# Fitting a nanobody to TATA-box-binding protein 2

The site on TATA-box-binding protein 2 poses a problem of mixed chemistry. Its strands and loops carry greasy side chains right beside amides, hydroxyls and charges, so a binder must cover nonpolar surface without leaving buried polar groups short of partners.

Target sequence: MAEAAALEGSEPVDLTKHPSGIIPTLQNIVSTVNLDCKLDLKAIALQARNAEYNPKRFAAVIMRIREPKTTALIFASGKMVCTGAKSEQQSKLAARKYARIIQKLGFPAKFKDFKIQNIVASCDVKFPIRLEGLAYSHGAFSSYEPELFPGLIYRMRQPKIVLLIFVSGKIVLTGAKVREETYSAFENIYPVLTEFRKVQQ

Starting nanobody (VHH): EVQLVESGGGLVQPGGSLRLSCAASGFILDDDVMSWVRQAPGKGLEWVATIMPPLNIIDYVDSVKGRFTISRDNAKKSLYLQMNSLRAEDTAVYYCAKLSLLLGVRYSRGQGTLVTVSS

Predicted starting complex, target first:
Amino acid sequence: MAEAAALEGSEPVDLTKHPSGIIPTLQNIVSTVNLDCKLDLKAIALQARNAEYNPKRFAAVIMRIREPKTTALIFASGKMVCTGAKSEQQSKLAARKYARIIQKLGFPAKFKDFKIQNIVASCDVKFPIRLEGLAYSHGAFSSYEPELFPGLIYRMRQPKIVLLIFVSGKIVLTGAKVREETYSAFENIYPVLTEFRKVQQ
Amino acid sequence: EVQLVESGGGLVQPGGSLRLSCAASGFILDDDVMSWVRQAPGKGLEWVATIMPPLNIIDYVDSVKGRFTISRDNAKKSLYLQMNSLRAEDTAVYYCAKLSLLLGVRYSRGQGTLVTVSS
Repeated sequence: MAEAAALEGSEPVDLTKHPSGIIPTLQNIVSTVNLDCKLDLKAIALQARNAEYNPKRFAAVIMRIREPKTTALIFASGKMVCTGAKSEQQSKLAARKYARIIQKLGFPAKFKDFKIQNIVASCDVKFPIRLEGLAYSHGAFSSYEPELFPGLIYRMRQPKIVLLIFVSGKIVLTGAKVREETYSAFENIYPVLTEFRKVQQ
Repeated sequence: EVQLVESGGGLVQPGGSLRLSCAASGFILDDDVMSWVRQAPGKGLEWVATIMPPLNIIDYVDSVKGRFTISRDNAKKSLYLQMNSLRAEDTAVYYCAKLSLLLGVRYSRGQGTLVTVSS
């Protein structure tokens, strides 16, 4: 409890929801929606600003808007991927703006089956971690090959979340479809991180 | 499916500089983890540098700290390694690597570019 309180920022943290006193920050939301119409990607790329399309390299139009600052991948099938938003609400807002742009270009775009597909979040526990020890103790969940990647890849099974754990105490969480999975995964790993804290003399 | 192509390698004298580039054929997400790894002749792979924007992580192996700078430009779908004050022990094939966080964790690596540091 005292260590969790030392990690709090200026805003109060609800310790009943986040016992560690740390709330992972949402960094990227990936969502999908079905525009429910076939699209002429070459025509879209010719008419739209801030759009690029190179079918030899990627089978989608890449389009960007500034607010919310996001990127959309738009496929000929009418499927669209929206990335870059920092909240679920902003991801949906951005996806609706892309759908509106497609409508204004003359396509009968709908907004069907919007879904959050992935949430990437991060936080900093503010202490260094003995990754070799953690990987050995939790070998069934851990991949740690520092010659290729300096972080430990921890594949948590419940919730089904992948964590990147760095010696610095910086943590990345990915694979959540709702933010509560991200928060739960972090609360589950926090005691493990504390157990393998690298202690200065 | 992303293809990574490295360039900018070559022969350089000790103390010299090179800038390596890595071009991705497809889309790069802001939360992709990108790295440089190298393999000296007859040796195993050695991680060199990593950049991971959501955490503002820029990290280097100790032997290159202060001499090498990793950067990226998502608009150009490119990763860079500026190498200054090169030493003979920096001679290696340098590989660009990407760890994708979309729908799990997937690793991709290019074919490499050769850097030779010799008098």

Every structure here is modeled, and every binding verdict is a prediction rather than a measurement. Each step mutates the template, meaning the best binder so far, and is compared with it. Numbering runs sequentially along each chain, not by an antibody scheme, and residues belong to the binder unless marked as the target's.

Step 1. Would T50M likely compromise the binder's hold? Result: Unlikely; the predicted hold stays about the same. The binder has no reliable docking position with either threonine or the longer methionine at this CDR2 site, leaving no contacts to compare. The template is unchanged.

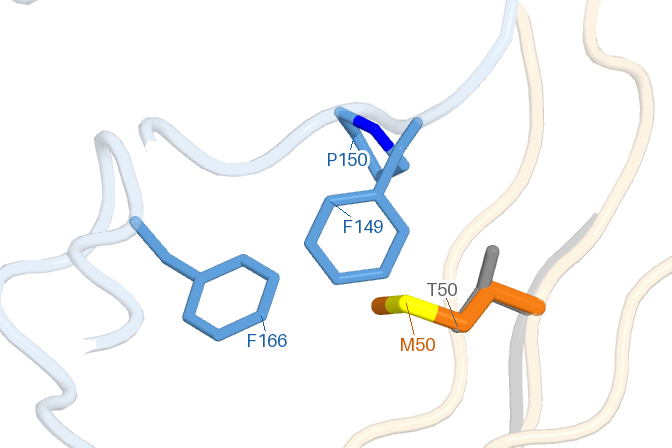
T50M beside target Phe149, Pro150 and Phe166, with the old side chain gray, the new one orange and target residues blue. Dashes in these pictures mark polar contacts in a single prediction; a bond that most other predictions lack is treated as absent in the text.

Step 2. Is V33Y expected to enhance or reduce affinity? Result: Expected to do neither. Replacing this small CDR1 side chain with a hydroxyl-bearing ring leaves the binder's placement just as uncertain, and the template keeps valine.

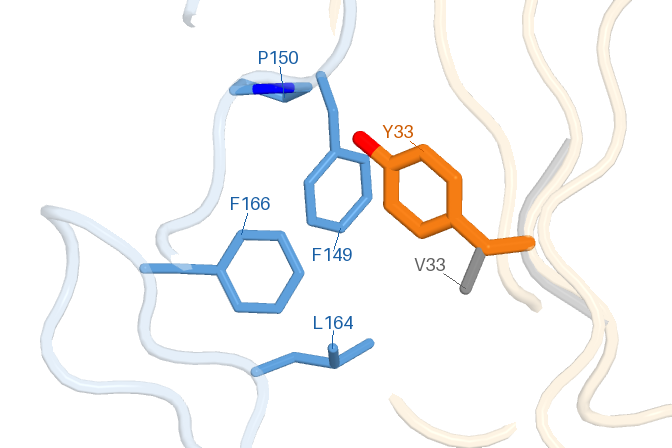
V33Y near target Phe149, Leu164 and Phe166.

Step 3. Is binding up, down or flat after L101I? Result: Predicted to be up. The complex now takes a definite shape, with Ile101 in CDR3 resting against target Thr174 and making a backbone hydrogen bond to it. Isoleucine branches closer to the backbone than leucine, which may steady the loop against the target's strand. This variant becomes the template.

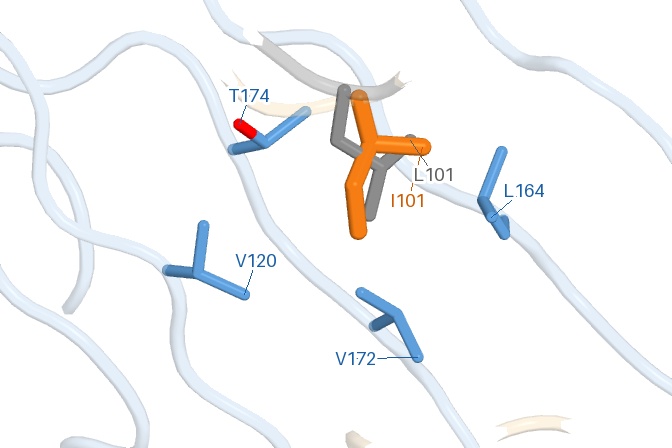
L101I among target Val120, Leu164, Val172 and Thr174.

Step 4. What is the verdict on D31Y: tighter, looser or the same? Result: Looser, as modeled. Asp31 in CDR1 touches and hydrogen-bonds to target Asn28, whereas the tyrosine variant cannot be placed reliably. The ring may be too bulky for this spot, and aspartate stays.

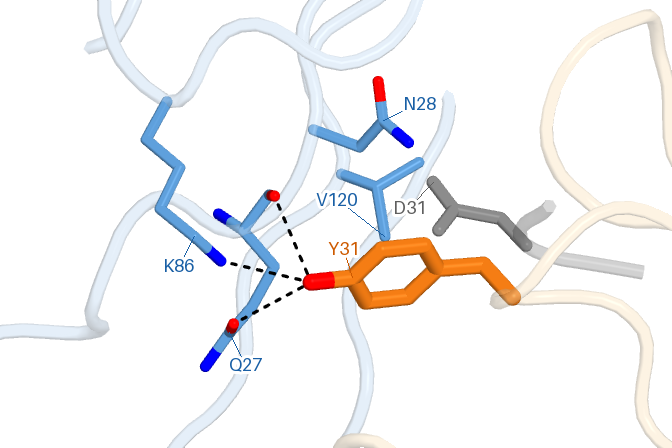
D31Y near target Gln27, Asn28 and Val120.

Step 5. Is complex formation favored or disfavored by F27Q+L55D? Result: Predicted to be strongly disfavored. In the template, Phe27 in CDR1 lies against target Phe58, Ile62 and Leu73, while Leu55 in CDR2 meets target Phe166, Lys170 and Val172. With both made polar, no clear binding arrangement remains. Lost hydrophobic contact is a plausible cause, though neither mutation can be singled out.

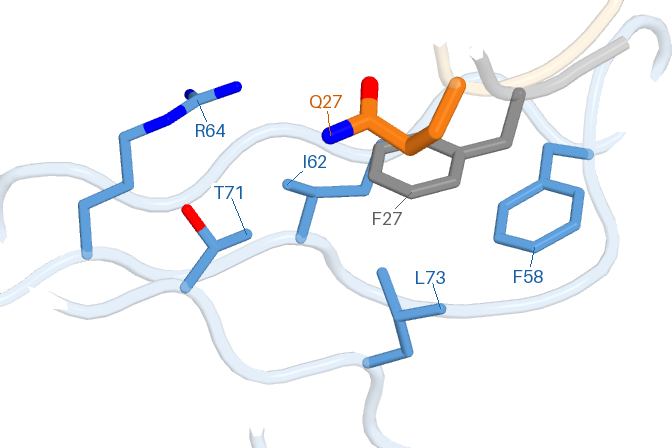
F27Q beside target Phe58, Ile62 and Leu73.

Step 6. Does T50Y+L99F hurt binding? Result: Yes, predicted binding suffers badly. Thr50 only grazes target Pro150, but Leu99 in CDR3 sits against target Phe149, Ile153 and Leu164. The double mutant has no dependable placement, perhaps because one or both rings overfill the available space.

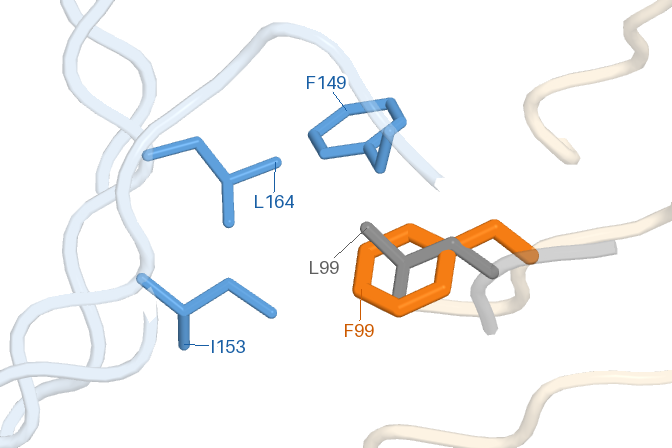
L99F beside target Phe149, Ile153 and Leu164.

Step 7. Would V105G likely compromise the hold on the target? Result: Yes, the modeled hold weakens sharply. Val105 in CDR3 covers target Ile153 and Val162, and with glycine the docking becomes uncertain. Removing the side chain probably both gives up a hydrophobic contact and loosens the loop.

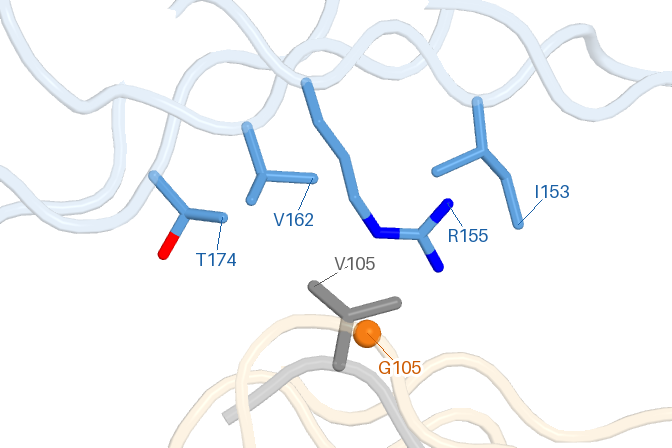
V105G near target Ile153, Arg155 and Val162.

Step 8. Is F27W+V105W expected to enhance or reduce affinity? Result: Expected to reduce it greatly. Phe27 already meets target Phe58, Ile62 and Leu73, and Val105 meets target Ile153 and Val162. With two tryptophans, no convincing complex forms. Both positions remain hydrophobic, so excess size at one or both is the likelier problem.

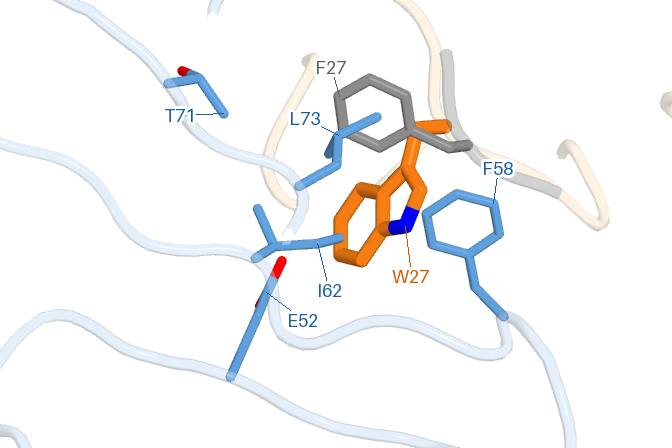
F27W laid onto the template's pose, near target Phe58, Ile62 and Leu73.

Step 9. Up, down or flat: where does binding go after V33F? Result: Predicted to go far up. Valine reaches only target Phe149, while phenylalanine also reaches target Leu164 and Phe166, apparently filling a hydrophobic patch. Elsewhere, Leu55 gains contact with target Ser122 and a backbone hydrogen bond to target Lys170, and Ile101 replaces Leu99 against target Leu164. V33F joins the template.

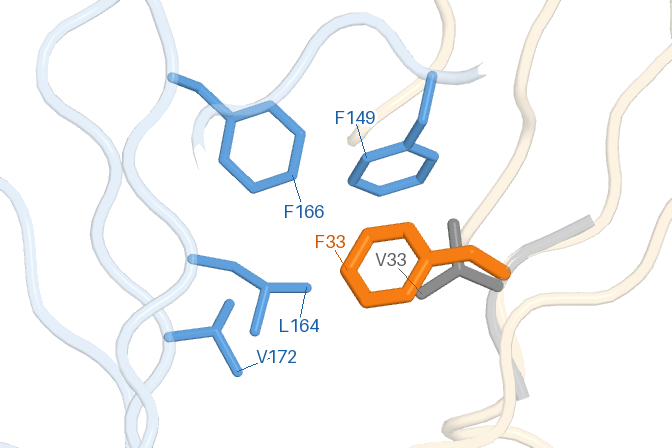
V33F among target Phe149, Leu164, Phe166 and Val172.

Step 10. Is binding tighter, looser or the same with L55G? Result: Predicted to be looser. Leu55 touches target Gln27, Ser122 and Val172 and makes a backbone hydrogen bond to target Lys170. Glycine keeps no lasting contact, and neighboring Asn56 also loses its backbone bond to that lysine. A substantial side chain here seems to brace CDR2, and leucine stays.

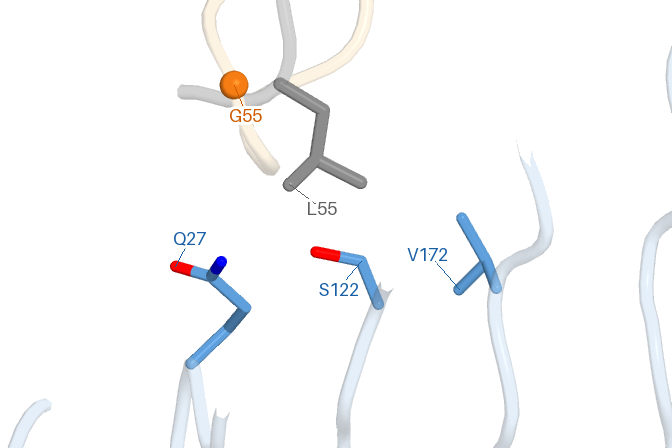
L55G near target Gln27, Ser122 and Val172.

Step 11. Does F33R+L99P favor or disfavor complex formation? Result: It strongly disfavors it in the model. Phe33 and Leu99 both lean on target Phe149, with Phe33 also covering target Leu164 and Phe166. The variant finds no settled orientation. Arginine may bring charge into a greasy patch and proline may distort CDR3, but their effects cannot be separated.

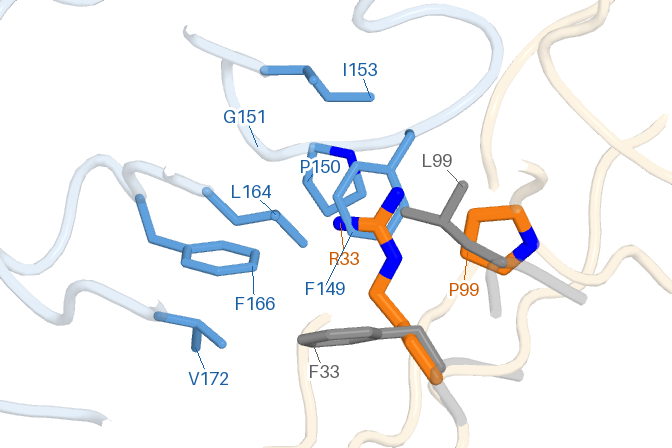
F33R+L99P laid onto the template's pose, near target Phe149, Leu164 and Phe166.

Step 12. Does I101W+V105L hurt binding? Result: Yes, the predicted loss is large. Ile101 contacts target Leu164 and Thr174 and makes backbone hydrogen bonds to target Asn118 and Thr174, while Val105 touches target Val162. After both mutations, the binder's position is unresolved. Tryptophan could pry CDR3 off the strands, though leucine may contribute too.

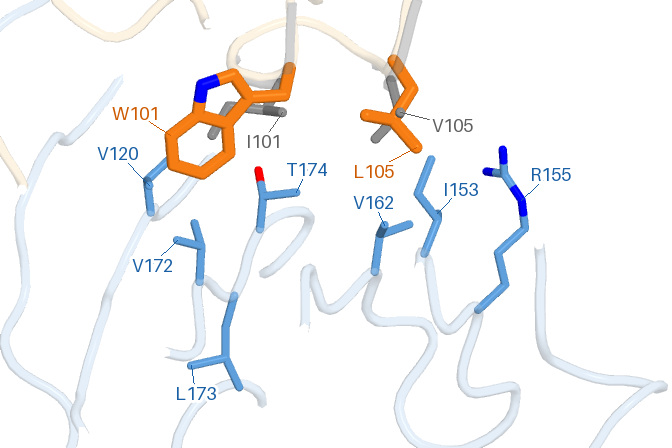
I101W+V105L near target Val120, Ile153, Val162 and Thr174.

Step 13. Would F33Y likely compromise the binder's grip? Result: Yes, the predicted grip is far weaker. Tyrosine still meets target Phe149, Leu164 and Phe166, but Leu55 loses its backbone bond to target Lys170 and Ile101 its packing against target Thr174. The extra hydroxyl may be costly to bury and may nudge the binder aside, which would also fit tyrosine's failure to help in step 2.

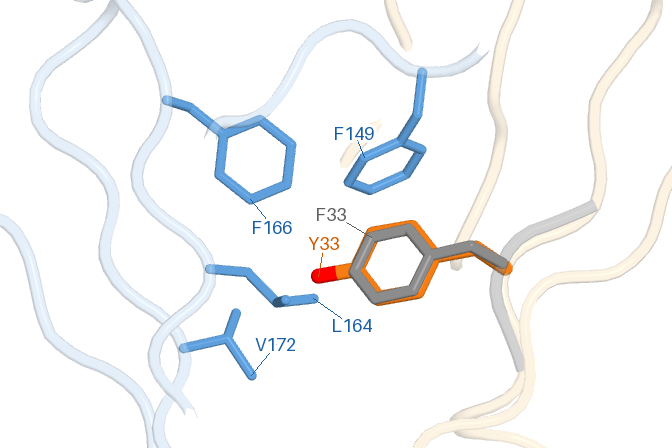
F33Y among target Phe149, Leu164, Phe166 and Val172.

Step 14. Should V105I enhance or reduce affinity? Result: Expected to do neither. Isoleucine keeps valine's contact with target Val162 and adds target Ile153, while Leu102 loses touch with target Asn28. The two similarly branched side chains appear interchangeable here, and the template keeps valine.

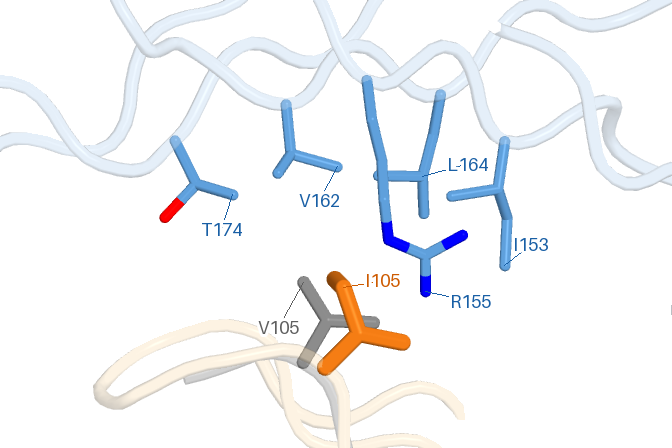
V105I beside target Ile153, Arg155 and Val162.

Step 15. Is binding up, down or flat after L29S+M52R? Result: Up, by prediction. Leu29 in CDR1 only brushes target Thr83, and Met52 in CDR2 has no consistent partner. Ser29 now hydrogen-bonds to target Asn28, while Arg52 hydrogen-bonds to target Gln27 and lies against target Val172. Leu55 trades target Gln27 and Val172 for packing on target Lys170, and Phe27 lets go of target Ile62. Pairing the two target amides plausibly explains the gain, though neither mutation is tested alone. Both enter the template.

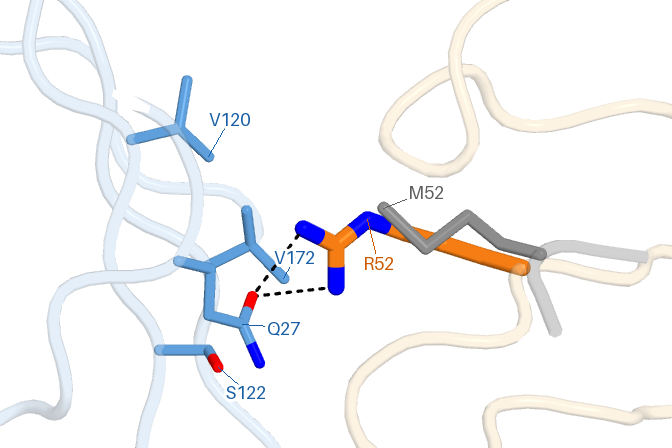
M52R near target Gln27, Ser122 and Val172.

Step 16. What is the verdict on I57E: tighter, looser or the same? Result: About the same, as modeled. Ile57 in CDR2 rests on target Phe166, whereas glutamate only skims target Phe166 and Lys170. Arg52 loses its bond to target Gln27, and Leu55 its contacts with target Lys170. The contacts do not explain why these losses cost so little. Isoleucine stays.

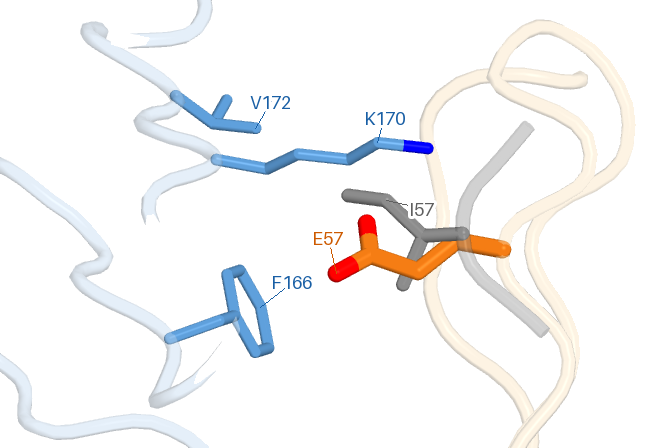
I57E beside target Phe166, Lys170 and Val172.

Step 17. Is complex formation favored or disfavored by D31V+L102Y? Result: Neither; it is predicted to be largely unaffected. Val31 gives up aspartate's hydrogen bond to target Asn28 but touches target Gln27, Asn28 and Val120. In CDR3, Tyr102 keeps leucine's contact with target Val30 and backbone bond to target Asn118, exchanging target Asn28 for Thr83. Gains and losses may cancel, and neither mutation is carried forward.

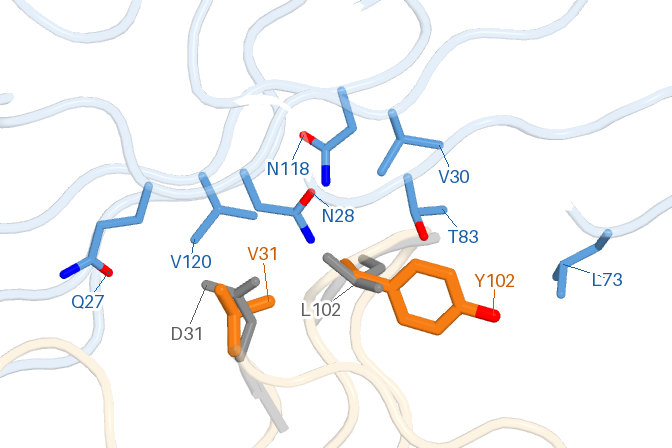
D31V+L102Y near target Asn28, Val30, Thr83 and Val120.

Step 18. Does L55I hurt binding? Result: No, predicted binding is essentially unchanged. Like leucine, isoleucine touches target Ser122 and Lys170 and makes the backbone hydrogen bond to that lysine. Either isomer seems to provide enough bulk, and leucine stays.

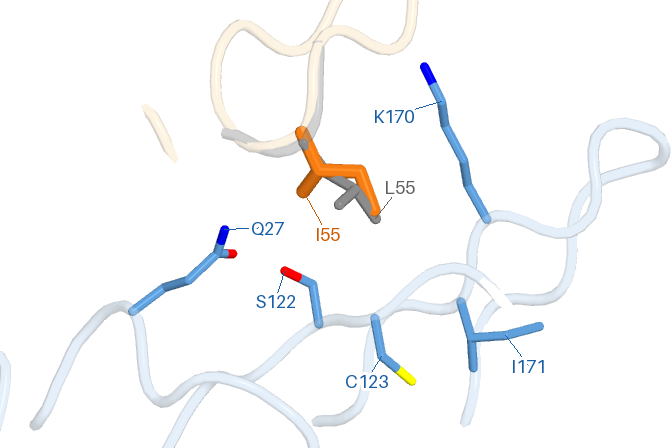
L55I near target Gln27, Ser122 and Lys170.

The best design is the template from step 15, carrying L29S+V33F+M52R+L101I. It has a confidently modeled interface and is predicted to bind far better than the start.

Final sequence: EVQLVESGGGLVQPGGSLRLSCAASGFISDDDFMSWVRQAPGKGLEWVATIRPPLNIIDYVDSVKGRFTISRDNAKKSLYLQMNSLRAEDTAVYYCAKLSILLGVRYSRGQGTLVTVSS

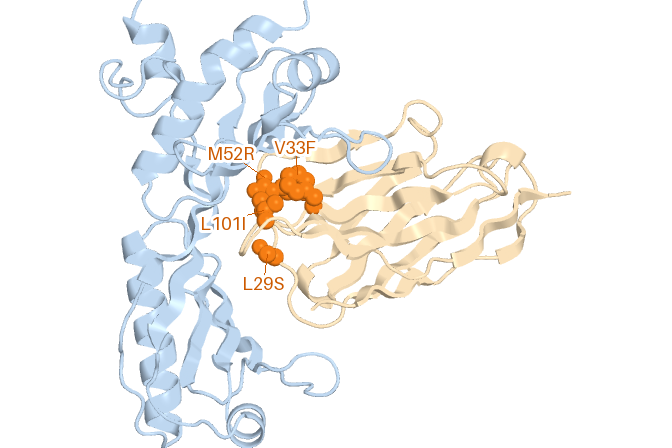
The whole final complex, with the target pale blue, the binder pale orange and side chains that differ from the start as orange spheres.

What does this target want from a binder? The predictions favor a closely fitted hydrophobic center. Position 33 does best with phenylalanine against target Phe149, Leu164 and Phe166. Position 101 prefers isoleucine to leucine, beside backbone hydrogen bonds to target Asn118 and Thr174. Valine or isoleucine suits position 105, and leucine or isoleucine suits position 55. Phe27 and Leu99 add hydrophobic contacts, though the evidence for keeping them comes only from paired mutations.

Around that center, the predictions favor Ser29 and Arg52 together as hydrogen-bond partners for target Asn28 and Gln27. Untested framework residues also take part, with Leu45 and Trp47 on the loop around target Leu148, and Lys77 in a salt bridge with target Glu52.

The predictions argue against tyrosine at 31 or 33 and glycine at 55 or 105. They also disfavor the tested pairs that bring charge, proline or larger rings into established hydrophobic contacts, where size and shape appear to matter along with greasiness.